# Designing a minibinder for a Pseudoduganella protein

The target is a carboxypeptidase regulatory-like domain-containing protein from Pseudoduganella, or possibly one domain of it.

Target sequence: MNQVKRNCLLAATVLACGALSYTASAQEIEQKSSNGITYVTGGVGSEERQAMAELSPQFNVKMTFADRVTGDYRSGVAVEVRDMRGNVRMQTDDAGPMLYAQLPPGRYRLTANVDGQQQQRTITVGSNGSKSTAFYWDAESPVSMGR

The starting binder is a helical protein of 73 residues: MSLLELAEEVLRFMRENGVDAPIIRRLRRVIERSPGDDEALREVLMDTALFFEFFYGDDPVFREQIAYVRERL

The site spans a target helix carrying R49, a loop from R68 to Y73, and strands that include T64 and S132 to Y136. The binder faces it with helices 2 and 3. All structures here are predicted, and every binding outcome is computed from them rather than measured.

Swaps always name binder residues, and each variant is built on the best design so far.

## Variant 1

Q: The swaps are L3->Y, M46->R and F54->T. L3 has no steady target contact, M46 grazes target S46 and Q50, and F54 rests against target K62, T64 and Y100 while hydrogen-bonding through backbone to S132. True or false: predicted binding weakens.

A: False; it is predicted to be much tighter, and all three swaps carry forward. R46 hydrogen-bonds to target S46 and lies against Q50. T54 keeps only the backbone bond, and Y3 makes no steady contact. Arginine may suit the polar target helix better than methionine, though no swap is tested alone.

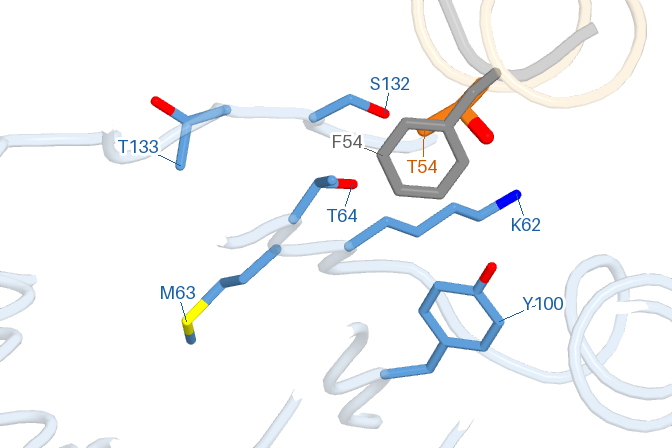
F54->T near target K62, T64, Y100 and S132, with the old side chain gray, the new one orange and target residues blue. Throughout, dashed lines are the polar contacts of just the one model drawn; only those that persist from model to model count as bonds in the text.

## Variant 2

Q: Next come A21->Y, R29->D and L50->F. A21 brushes target Y136, R29 bonds to the target T70 backbone and forms a salt bridge with D72, and L50 sits against target A53. Can this variant out-bind the best design so far?

A: No, it is predicted to fall far short, with no reliable pose. An aspartate at 29 would probably repel target D72.

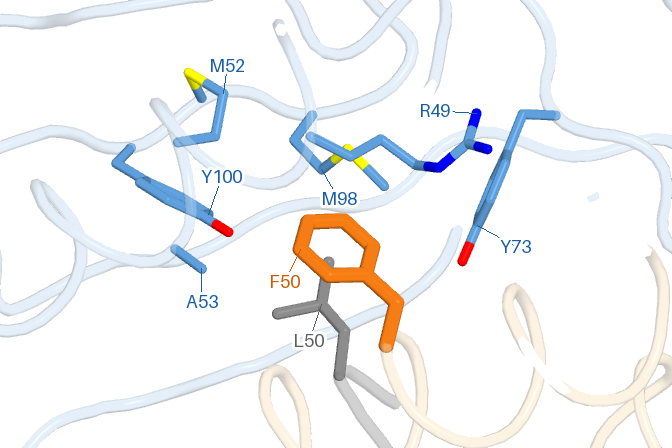
L50->F near target R49, A53 and Y100.

## Variant 3

Q: I23->T, E43->D and T54->I replace a light touch on target G71, a salt bridge with target R49 and a residue backbone-bonded to target S132. What is the predicted effect on binding?

A: Decline, and a large one. The binder cannot be placed confidently. Aspartate keeps the charge at 43 but may be too short to reach target R49.

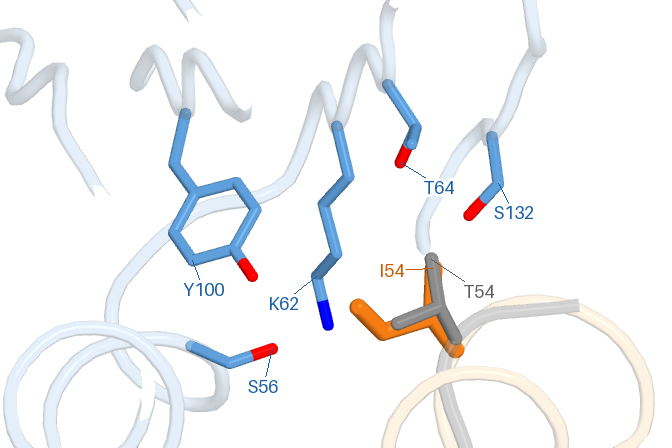
T54->I near target K62, T64 and S132.

## Variant 4

Q: Consider P22->V, R26->Y, R29->L and D47->F. P22 rests on target R68 and Y136, and R26 on target G71, near the like-charged R49. R29 pairs with target D72, and D47 pairs with target R49 while touching Y73. Do the swaps cost any predicted binding?

A: Yes, a great deal, and no dependable pose emerges. Replacing two salt bridge partners with hydrophobic residues probably leaves target charges unmatched.

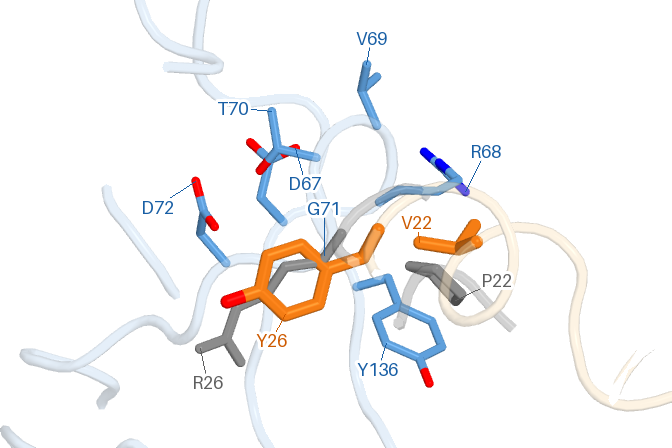
R26->Y and P22->V overlaid on the earlier pose, near target R68, G71 and Y136.

## Variant 5

Q: This variant has A21->T, P22->L, E43->Y and F55->Y. A21 and P22 meet target Y136, E43 pairs with target R49, and F55 lies across target T64, S132, T133 and A134. What is the expected binding outcome?

A: Likely much impaired, with the placement uncertain. Losing proline's rigid ring or adding a hydroxyl at 55 could disturb the fit against the strands.

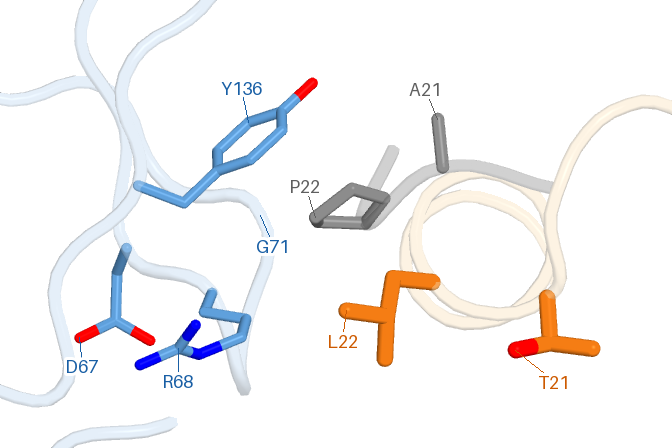
P22->L and A21->T overlaid on the earlier pose, near target R68 and Y136.

## Variant 6

Q: The swaps are R25->A, R46->L and F55->W. R25 hydrogen-bonds to the backbone of target R68 and V69, R46 bonds to target S46, and F55 covers the target strands. True or false: predicted binding weakens.

A: True, by a wide margin, and the pose is unresolved. Alanine and leucine side chains cannot donate the arginines' hydrogen bonds, and tryptophan may be too bulky.

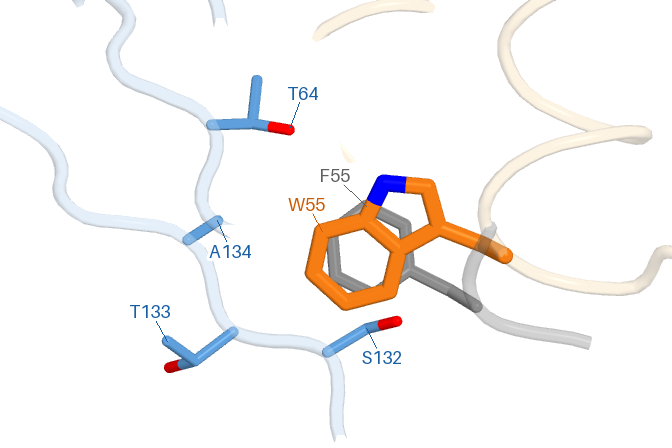
F55->W near target T64, S132, T133 and A134.

## Variant 7

Q: Here the swaps are R29->K, R33->Q, R46->L and D47->N. R29 and D47 form salt bridges with target D72 and R49, R46 bonds to target S46, and R33 has no steady partner. Can this variant out-bind the best design so far?

A: No, it is predicted to trail badly and has no trustworthy pose. Similar residues may not suffice: asparagine lacks aspartate's charge, and lysine offers fewer hydrogen bonds than arginine.

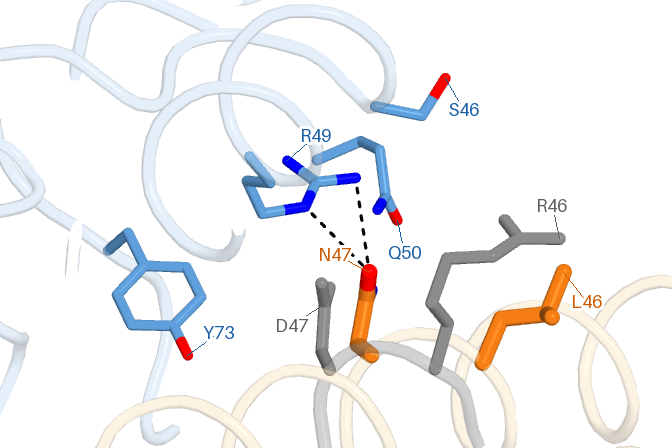
D47->N and R46->L near target S46, R49, Q50 and Y73.

## Variant 8

Q: A21->V, R29->K, L50->S and T54->S alter residues that meet target Y136, the T70 and D72 pair, A53 and S132, respectively. What is the predicted effect on binding?

A: Decline, a steep one, with no clear docking position. Serine at 50 gives up hydrophobic bulk, and lysine may struggle to hold both of R29's partners.

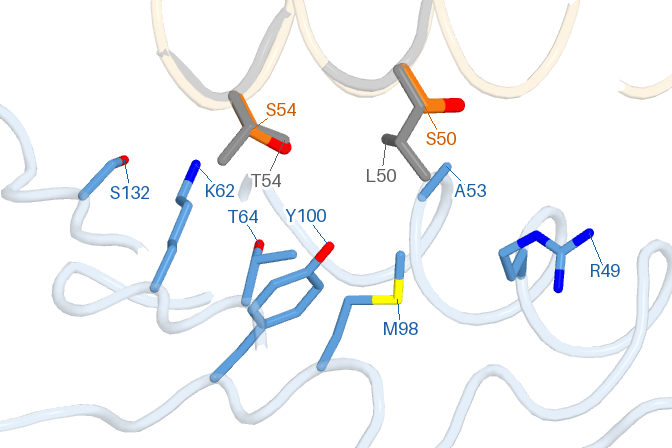
T54->S and L50->S overlaid on the earlier pose, near target A53, K62 and S132.

## Variant 9

Q: Take I23->L, R25->I, R46->Y and D47->S. I23 skims target G71, R25 bonds to the target loop's backbone, R46 bonds to target S46, and D47 pairs with target R49. Do the swaps cost any predicted binding?

A: Yes, a lot, and the binder shifts. L23 grazes target Y73, I25 rests on target T70, G71 and Y136, Y46 bonds to target Q50, and S47 has no steady contact. Binder D20 and A21 gain hydrogen bonds to target Y136, but R29 loses its bond to target T70. The new contacts apparently cannot replace the old polar anchors.

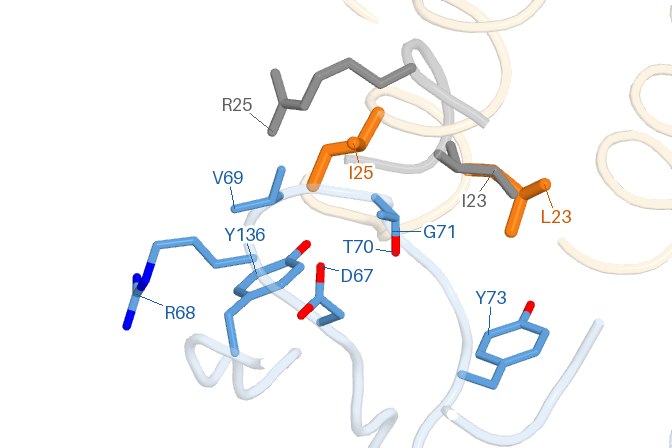
R25->I and I23->L near target T70, G71, Y73 and Y136.

## Variant 10

Q: The swaps are R25->I, E43->Y and L50->I. R25 bonds to target R68 and V69, E43 pairs with target R49, and L50 touches target A53. What is the expected binding outcome?

A: Likely impaired, with a shifted pose. I25 lies against target T70 and G71, Y43 hydrogen-bonds to target R49, and I50 meets target R49 and Q50. Binder R29 loses its bonds to target T70 and D72, suggesting that swaps elsewhere can dislodge an unchanged anchor.

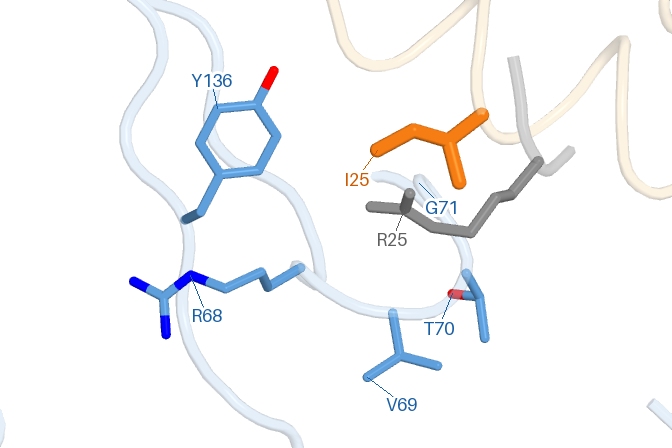
R25->I near target R68, V69, T70 and G71.

## Variant 11

Q: L4->A, R33->E and E64->R fall in helices 1, 2 and 4, at positions without steady target contact. True or false: predicted binding weakens.

A: False; it is predicted to be tighter, and all three swaps are kept. The new residues have no steady target partners either, so contacts do not explain the gain.

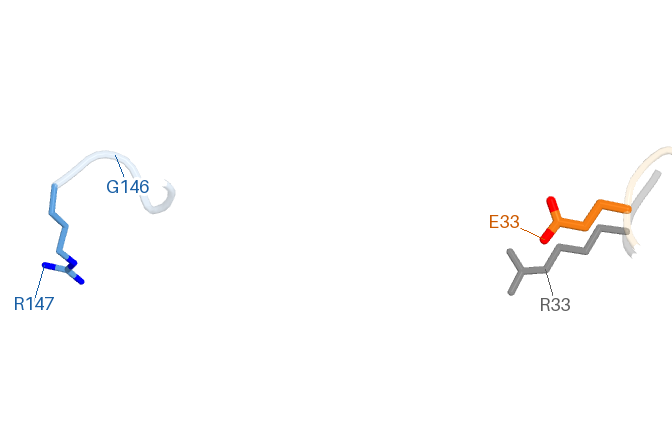
R33->E with target G146 and R147.

## Variant 12

Q: Now come R29->A, R46->M and D47->R. R29 holds target T70 and D72, R46 lies against target Q50, and D47 pairs with target R49. Can this variant out-bind the best design so far?

A: No, it is predicted to be far weaker, without a credible pose. Both salt bridge partners are gone, and arginine at 47 probably repels target R49.

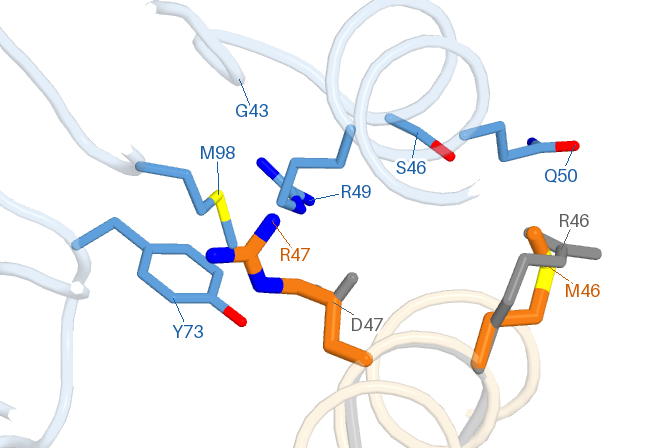
D47->R and R46->M overlaid on the earlier pose, near target R49, Q50 and Y73.

## Variant 13

Q: This variant has I24->L, L50->I, F51->H and E53->D. L50 touches target A53 and F51 brushes target Y136, while I24 and E53 have no steady target contact. What is the predicted effect on binding?

A: Improvement, and all four swaps carry forward. I50 meets target R49 as well as A53, H51 still brushes target Y136, and L24 and D53 make no steady contact. Isoleucine may fit against the target arginine's hydrocarbon stem, but it also appears in the weaker variant 10, so its contribution is uncertain.

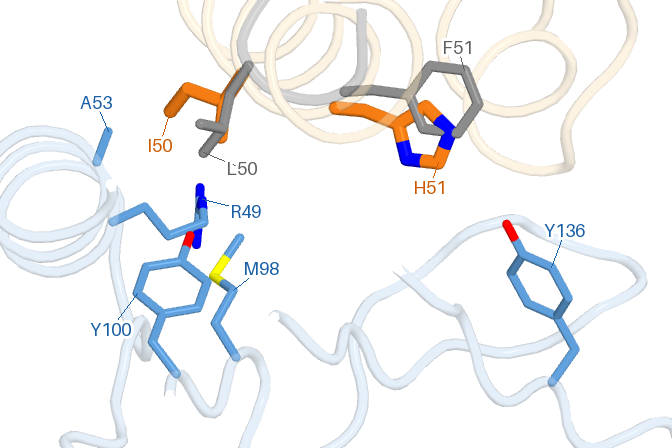
L50->I and F51->H near target R49, A53 and Y136.

## Variant 14

Q: R25->Y, R26->L and R46->L replace arginines that meet the target's R68 and V69 backbone, G71, and S46 and Q50, respectively. Do the swaps cost any predicted binding?

A: Yes, heavily, and no firm pose is found. Any relief from removing R26's charge near target R49 seems outweighed, perhaps by the hydrogen bonds lost at 25 and 46.

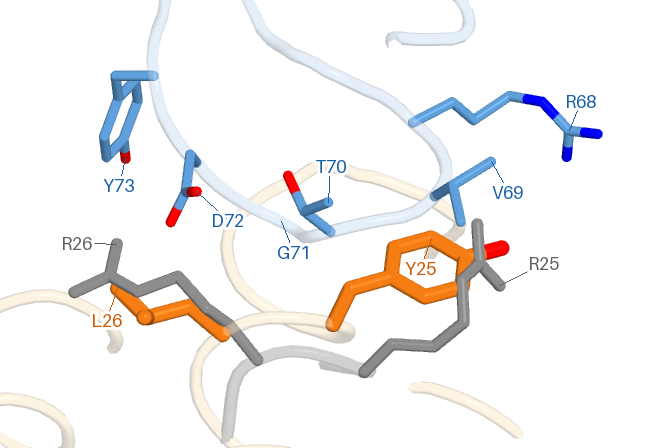
R26->L and R25->Y near target R68, V69, G71 and D72.

## Variant 15

Q: The swaps are A21->K, R29->A and F55->W. A21 grazes target Y136, R29 holds target T70 and D72, and F55 lies on the target strands. What is the expected binding outcome?

A: Likely severely impaired, with no settled placement. Alanine cannot pair with target D72, and the larger ring may crowd the strands.

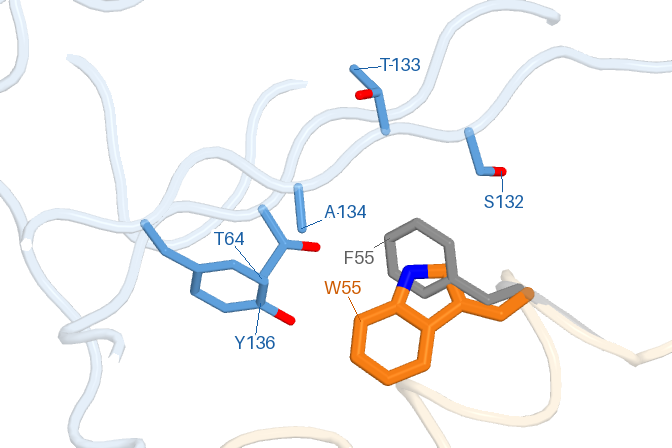
F55->W overlaid on the earlier pose, near target T64, S132, T133 and A134.

## Variant 16

Q: Consider A21->K, R25->Y and E43->Q. A21 skims target Y136, R25 bonds to the target loop's backbone, and E43 touches target S46 and pairs with R49. True or false: predicted binding weakens.

A: True, it is predicted to bind less tightly. K21 has no steady contact, Y25 only grazes target V69, and Q43 keeps target S46 but loses the salt bridge. Binder D20 gains a bond to target Y136 and R26 meets target Y73, which apparently do not make up for the lost polar contacts.

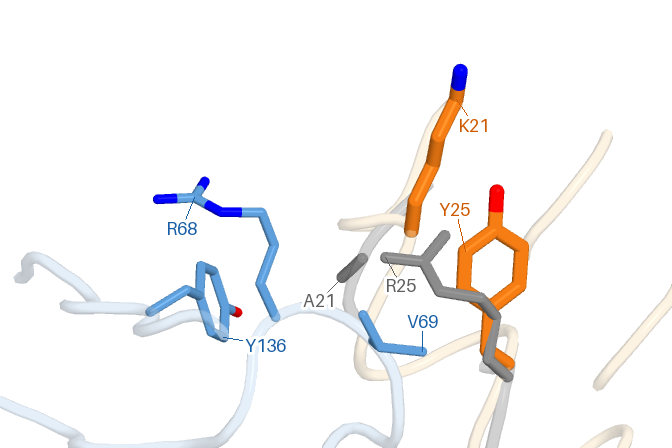
R25->Y and A21->K near target R68, V69 and Y136.

## Variant 17

Q: E43->L, R46->K and F55->N replace a salt bridge with target R49, a hydrogen bond to target S46 and a ring lying across the target strands. Can this variant out-bind the best design so far?

A: No, it is predicted to lag far behind, and its pose is in doubt. Leucine cannot pair with target R49, and asparagine probably covers too little of the strands.

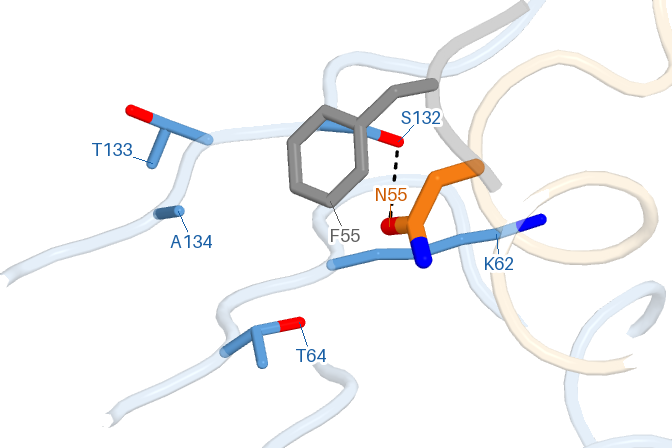
F55->N near target T64, S132, T133 and A134.

## Variant 18

Q: The swaps are R25->G, R26->N and H51->Y. R25 bonds to target R68 and V69, R26 rests on target G71, and H51 brushes target Y136. What is the predicted effect on binding?

A: Decline, a sharp one, with no convincing pose. Glycine removes R25's side-chain bonds and may also loosen helix 2.

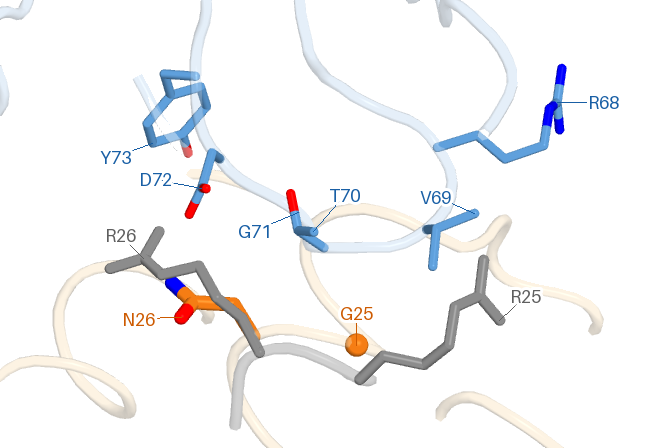
R26->N and R25->G near target R68, V69, G71 and D72.

## The resulting design

The best design overall is variant 13, which also carries the swaps from variants 1 and 11. It has a confidently predicted interface and is expected to bind far better than the start.

Final sequence: MSYAELAEEVLRFMRENGVDAPILRRLRRVIEESPGDDEALREVLRDTAIHFDTFYGDDPVFRRQIAYVRERL

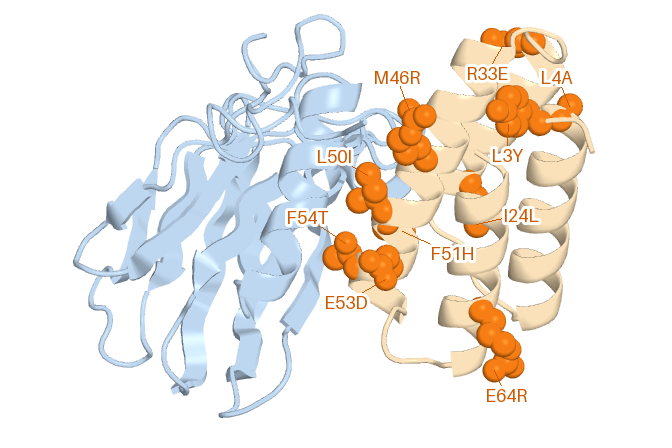
The whole final complex, with the target pale blue, the binder pale orange and side chains that differ from the start as orange spheres.

## What this target wants

Because the swaps come in groups, each position's role is an inference. The predictions favor arginines at binder 25 and 29 to hydrogen-bond to the target loop's backbone, with R29 also pairing with target D72. Binder P22 and R26 rest against the same loop.

On the target helix, they favor acidic E43 and D47 paired with target R49, arginine at binder 46 reaching target S46 and Q50, and an aliphatic residue such as isoleucine at binder 50. On the strands, they favor phenylalanine at binder 55 beside threonine at 54, with its backbone bond to target S132.

The predictions argue against neutralizing or reversing the salt bridges, trading the interface arginines for hydrophobic residues, or replacing F55. Even variants with mild substitutions at these positions fare poorly, while every predicted gain leaves P22, R25, R26, R29, E43, D47 and F55 in place.